# Designing a minibinder against pollen allergen Lol p 3

The target is the pollen allergen Lol p 3 from Lolium perenne.

Target sequence: TKVDLTVEKGSDAKTLVLNIKYTRPGDTLAEVELRQHGSEEWEPMTKKGNLWEVKSAKPLTGPMNFRFLSKGGMKNVFDEVIPTAFTVGKTYTPEYN

Starting binder sequence: QLFRLLRGYRYVYTDENGITYYYTYTYYDPNNDYIYYDIRIEYYDENGKFNTVIHHKKIRRLH

In silico complex, binder last:
């Protein structure tokens, strides 16, 4: 599974807007969740058009972990993908096999 | 009930909640000095549905 996460305009300390390129043969991305550093909780991102968005009442704390649910039912978790001090316009690519 | 050992995955243990853990192969990338490995987790949820979660991990080789 390969994913590229591009931080889009509209992102700030409390908002993360992502363009996600999800590549897995025969499968498609169904849900995206993020887990902040130090948190035990997975937070769902909302799909808005072709983008995924989350808004938080508190500044988001990185490095942020991501969990992707595919239509085939498998979940793929990537740790520490996007730092607290992310750059709008930058693409973050997690480790994968 | 067929619990397949997928090629490259090695069974580790099943915990008291019935969650089964597998360790998958590693490789070393000399360009960035990381070792990459996957942890596969399999379990049946409260509805009896089978679930698979793959954690994609990396660790920097220490110097």

The structures and binding effects described here, however plausible, are computed predictions and not measurements.

## The binder's fourth strand and its surroundings

Variant 1 makes the binder mutations G8Q, D38R and H56Y. G8 and D38 have no lasting target contact, while H56, on strand 4, hydrogen-bonds to target N76, rests against F78 and pairs with the V77 backbone. The predicted effect is to reduce binding relative to the starting design, which remains the running best. No reliable bound arrangement emerges, so contacts cannot explain the loss.

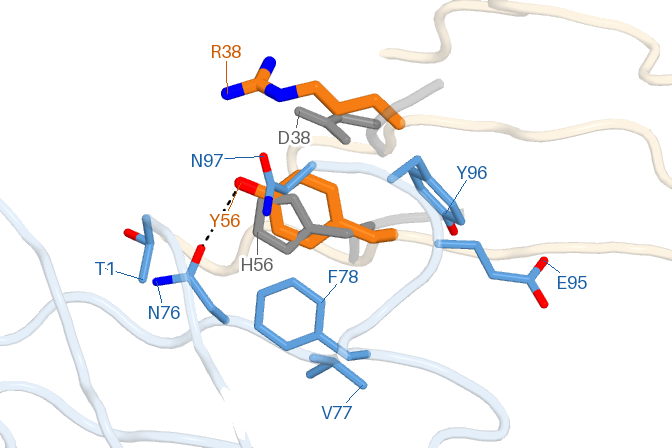
H56Y and D38R near target N76, F78 and Y96, with old side chains gray, new ones orange and target residues blue. The close-ups each come from a single predicted structure, whose polar contacts are dashed; only those that persist from model to model count as bonds in the text.

Variant 2 combines T52W, H55S and H56Y. T52 lies against target M74 and pairs with the K75 backbone, while both histidines meet target V77. With these mutations, the binder is expected to bind far less avidly. Its placement is uncertain; tryptophan may crowd position 52, or serine may leave target V77 uncovered.

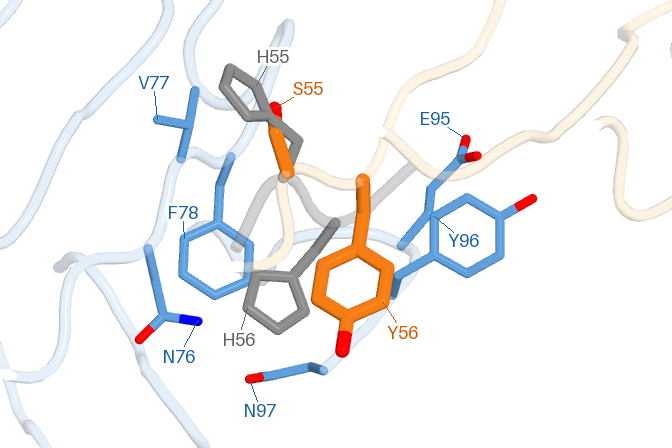
H56Y and H55S beside target N76, V77 and F78.

Variant 3 carries Y27T, T52S and K58Y. Y27 touches target N97, T52 touches target M74, and K58 forms a salt bridge with target E95. There is reason to expect much weaker binding. The new contacts are unresolved, but losing the charge pair and threonine's methyl group could both matter.

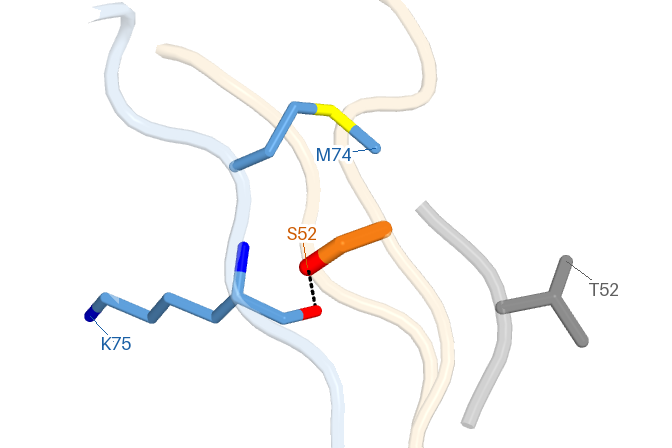
T52S beside target M74 and K75, with the old binder overlaid on the new pose.

Variant 4 introduces V53E, I54F and H56L. V53 leans on target K75, I54 touches target M74 and pairs with the K75 and V77 backbones, and H56 bonds to target N76. With these in place, predicted binding is far weaker than for the running best. No dependable complex results. Leucine's side chain cannot hydrogen-bond, and phenylalanine may fit the paired strands less well than isoleucine.

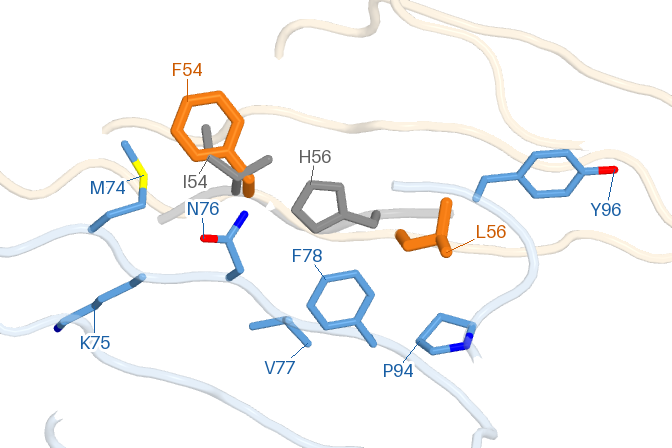
H56L and I54F along target M74 through F78.

Variant 5 joins Y27L, H56L and K58N, replacing partners of target N97, N76 and E95, respectively. Its computed affinity comes out far behind the running best. The binding mode is unclear, though removing a side-chain hydrogen bond and a salt bridge together is a plausible cause.

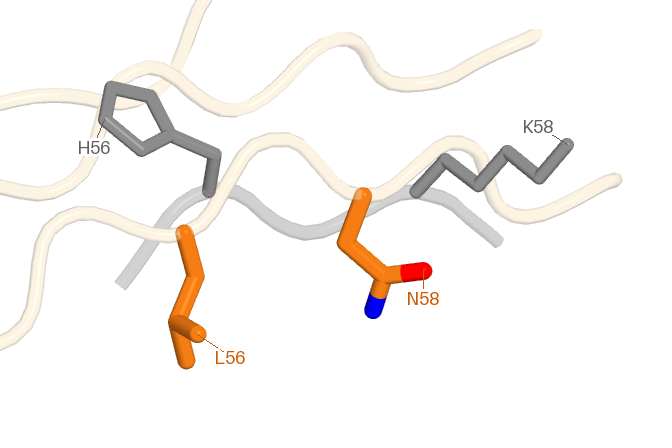
H56L and K58N, with the old binder overlaid on the new pose.

Variant 6 makes T14V, H56Y and K57R. T14 has no persistent partner, H56 meets target N76 and F78, and K57 forms a salt bridge with target D79. The modelled effect is a large reduction in binding. Arginine preserves the charge, and without a trustworthy complex the loss remains unexplained.

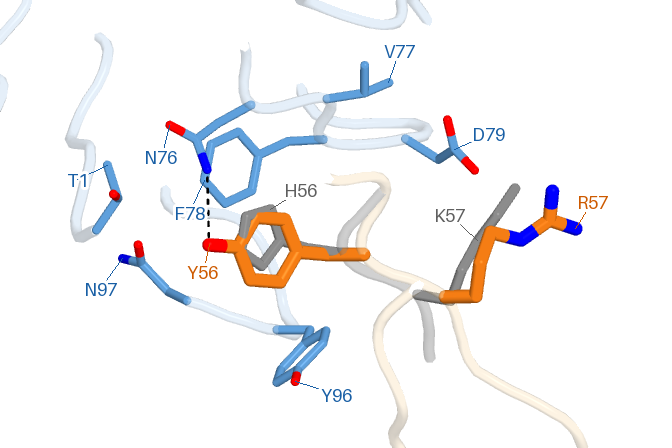
H56Y and K57R near target N76, F78 and D79.

## Around the target's C-terminal tail

Variant 7 combines Y27F, D38R and I59R. Of the old residues, only Y27 steadily touches the target, at N97. By prediction, this binder may well bind less avidly. F27 meets target Y96 and R38 grazes target N97. Binder H56 also reaches N97, and binder Y36 trades packing against target E95 for a hydrogen bond. Binder T52 loses its contact with target M74, so lost packing may outweigh the gains.

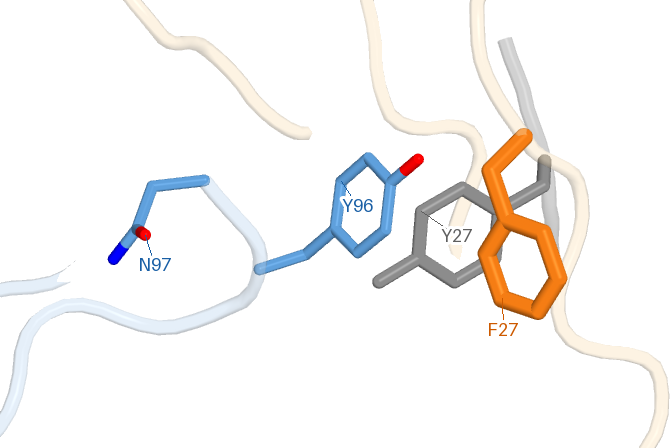
Y27F beside target Y96 and N97.

Variant 8 carries P30G, H56Y and L62H. P30 and L62 lack stable target contacts, while H56 engages target N76, V77 and F78. There is reason to expect stronger binding, and this becomes the running best. Y56 keeps the histidine's interactions and also reaches target Y96. Binder F3 and Y28 now lie against Y96 and binder D38 hydrogen-bonds to it, while binder Y27 leaves target N97. The larger ring may help gather an aromatic cluster around the tail. Yet H56Y also appears in earlier losing variants, so its companions evidently matter.

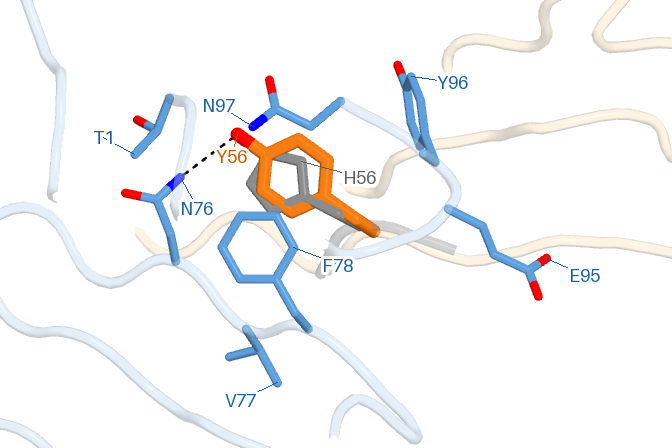
H56Y among target N76, V77, F78 and Y96.

Variant 9 adds R7E, N32D and D38R to this new background. R7 and N32 have no regular partners, whereas D38 touches and hydrogen-bonds to target Y96. With these in place, modelled binding is far weaker than for the running best. The complex is poorly defined, so the loss of aspartate's bond cannot be separated from the other charge changes.

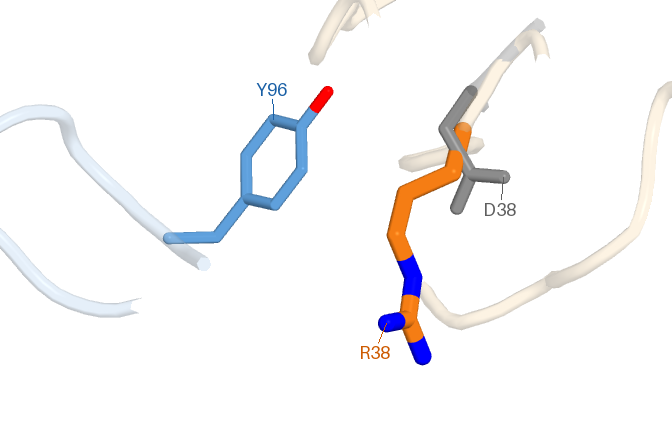
D38R beside target Y96.

## Position 56 and the paired strands

Variant 10 introduces T52I, Y56F and I59R. T52 adjoins target M74, Y56 bonds to target N76 amid aromatic neighbors, and I59 has no steady partner. Predicted affinity comes out far behind the running best. No credible placement is found; the hydroxyl groups removed at 52 and 56 may be important.

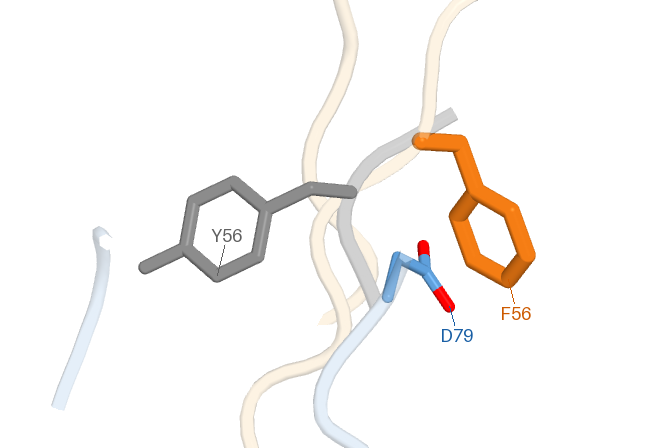
Y56F with target D79, the old binder overlaid on the new pose.

Variant 11 makes D38I, T52I and the reversion Y56H. D38 and Y56 both contact target Y96, and T52 contacts target M74. The expected effect is to reduce binding sharply. The geometry is uncertain, but a looser hold on Y96 could contribute, as could T52I, which variant 10 shares.

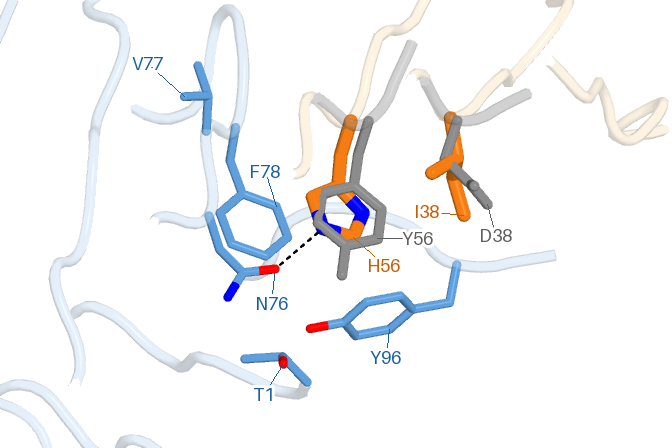
Y56H and D38I near target N76, F78 and Y96.

Variant 12 combines V53Y, I54L and Y56M, at residues resting on target K75, M74 and F78, respectively. The binder is predicted to bind far less avidly. No clear bound structure emerges. Valine and isoleucine branch at the beta carbon and favor strands, so replacing them may loosen the pairing, while methionine lacks tyrosine's ring and hydroxyl.

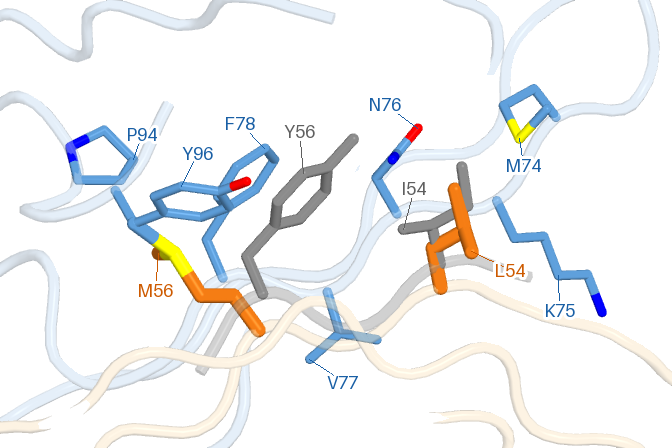
Y56M and I54L near target M74, N76, F78 and Y96.

Variant 13 carries V53D, H55F and Y56W. V53 touches target K75, H55 covers target V77, and Y56 sits among target N76, F78 and Y96. There is reason to expect much weaker binding. The new contacts cannot be trusted. Aspartate might attract K75 but is a poor strand former, and tryptophan may be too bulky.

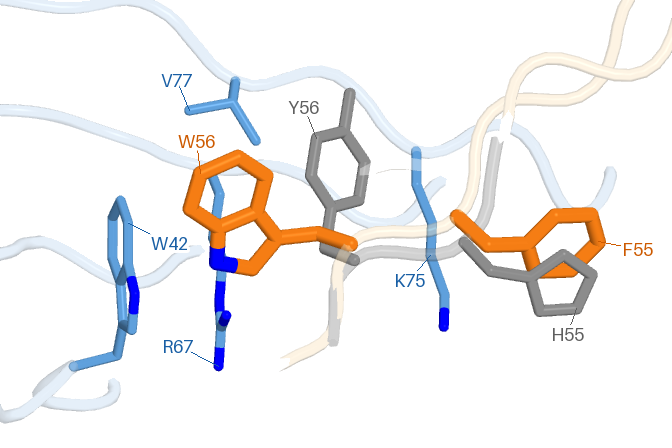
Y56W and H55F with target W42, R67, K75 and V77, the old binder overlaid on the new pose.

## The binder's first three strands and N-terminus

Variant 14 introduces Y28V, Y36M and R40D. Both tyrosines lie against target Y96, Y36 also meets target E95, and R40 brushes target M74. With these in place, computed binding is far weaker than for the running best. The arrangement is unresolved, but stripping rings from the aromatic cluster is a likely cost.

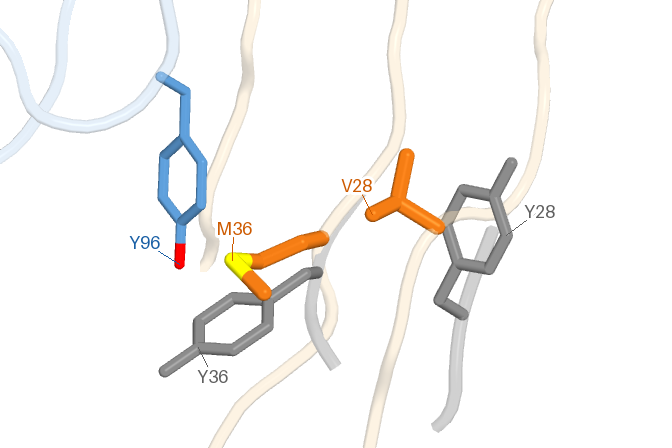
Y36M and Y28V with target Y96, the old binder overlaid on the new pose.

Variant 15 joins Y9I, Y27F and D38R. Neither tyrosine holds a target contact in the running best, while D38 bonds to target Y96. Predicted affinity comes out slightly ahead, and all three mutations are kept. R38 hydrogen-bonds to the backbone of target N97. Binder Y37 and K57 gain backbone hydrogen bonds with target Y96, and K57 settles against target D79, although binder Y28 leaves Y96. These gains may narrowly outweigh the losses. Given its earlier results, D38R seems to depend on context.

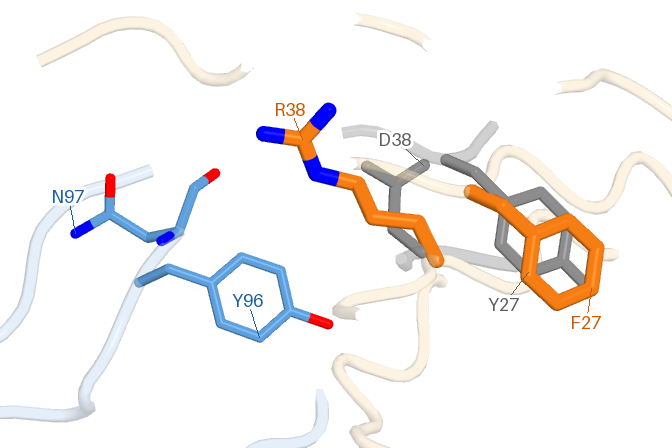
D38R and Y27F near target Y96 and N97.

Variant 16 makes L2H, G8Q and Y22T, all at positions without sustained target contact. The predicted effect is to improve binding, and this becomes the running best. The new residues also lack steady contacts, so the interface does not explain the gain; an effect on the binder's own fold is possible.

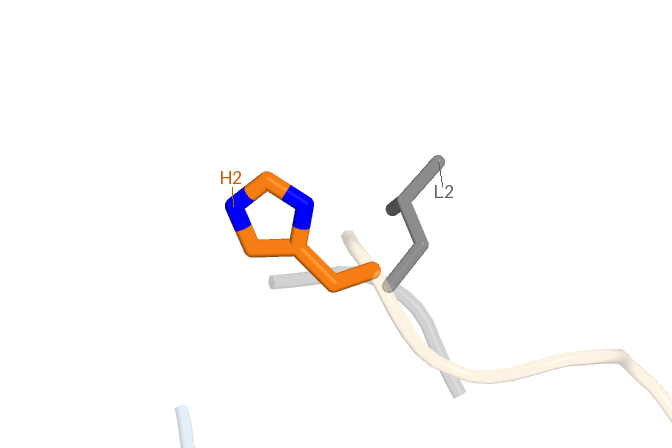
A close-up of binder mutation L2H.

Variant 17 combines Q1E, Y36V and Y37Q. Q1 skims target N97, Y36 rests on target Y96, and Y37 makes a backbone hydrogen bond with that same residue. The binder is expected to bind far less avidly, so the mutations are dropped. No convincing complex forms in the model; removing neighboring rings from strand 3 may undermine its support for the tail.

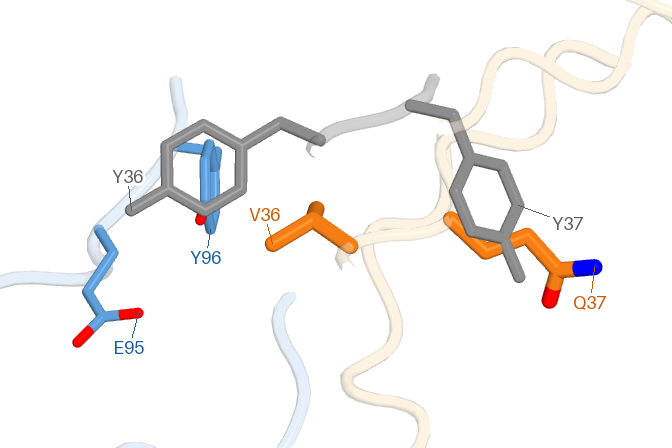
Y36V and Y37Q beside target E95 and Y96.

## The whole interface

The overall best is variant 16, carrying L2H, G8Q, Y9I, Y22T, Y27F, P30G, D38R, H56Y and L62H. Its predicted binding is far better than the starting design's, with moderate confidence in the modelled interface.

Final binder sequence: QHFRLLRQIRYVYTDENGITYTYTYTFYDGNNDYIYYRIRIEYYDENGKFNTVIHYKKIRRHH

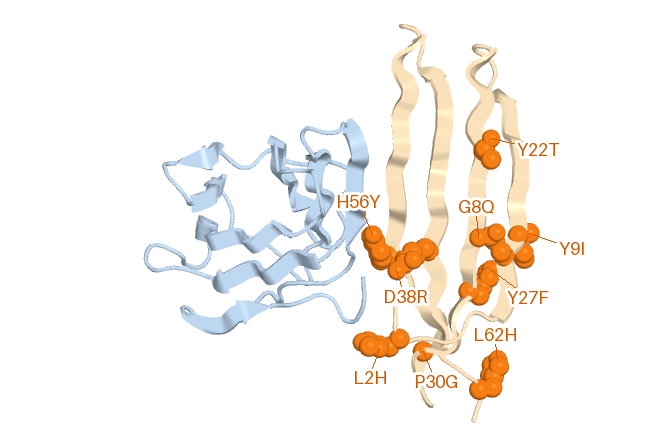
The final complex, with the target pale blue, the binder pale orange and side chains that differ from the start as orange spheres.

The predictions favor a binder strand whose positions 52, 54 and 56 pair with the backbone of target K75 and V77. Beta-branched T52, V53 and I54 cover target M74 and K75, and binder H55 covers target V77. Lysines at 57 and 58 complement target D79 and E95.

They also favor holding the target's tail. Tyrosine at 56 offers both a hydrogen bond to target N76 and a ring against target F78 and Y96. Binder F3 and Y36 add aromatic contact with Y96, while binder Y37, R38 and K57 supply hydrogen bonds to the tail.

Because mutations always come in groups, these preferences are inferences. Indeed, all three mutations of the losing variant 1 appear in the best design. With that caution, the predictions favor avoiding combinations that put bulky or poor strand-forming residues at 52 to 55, remove the polar ring at 56, neutralize 58 or take the aromatic side chain from 36.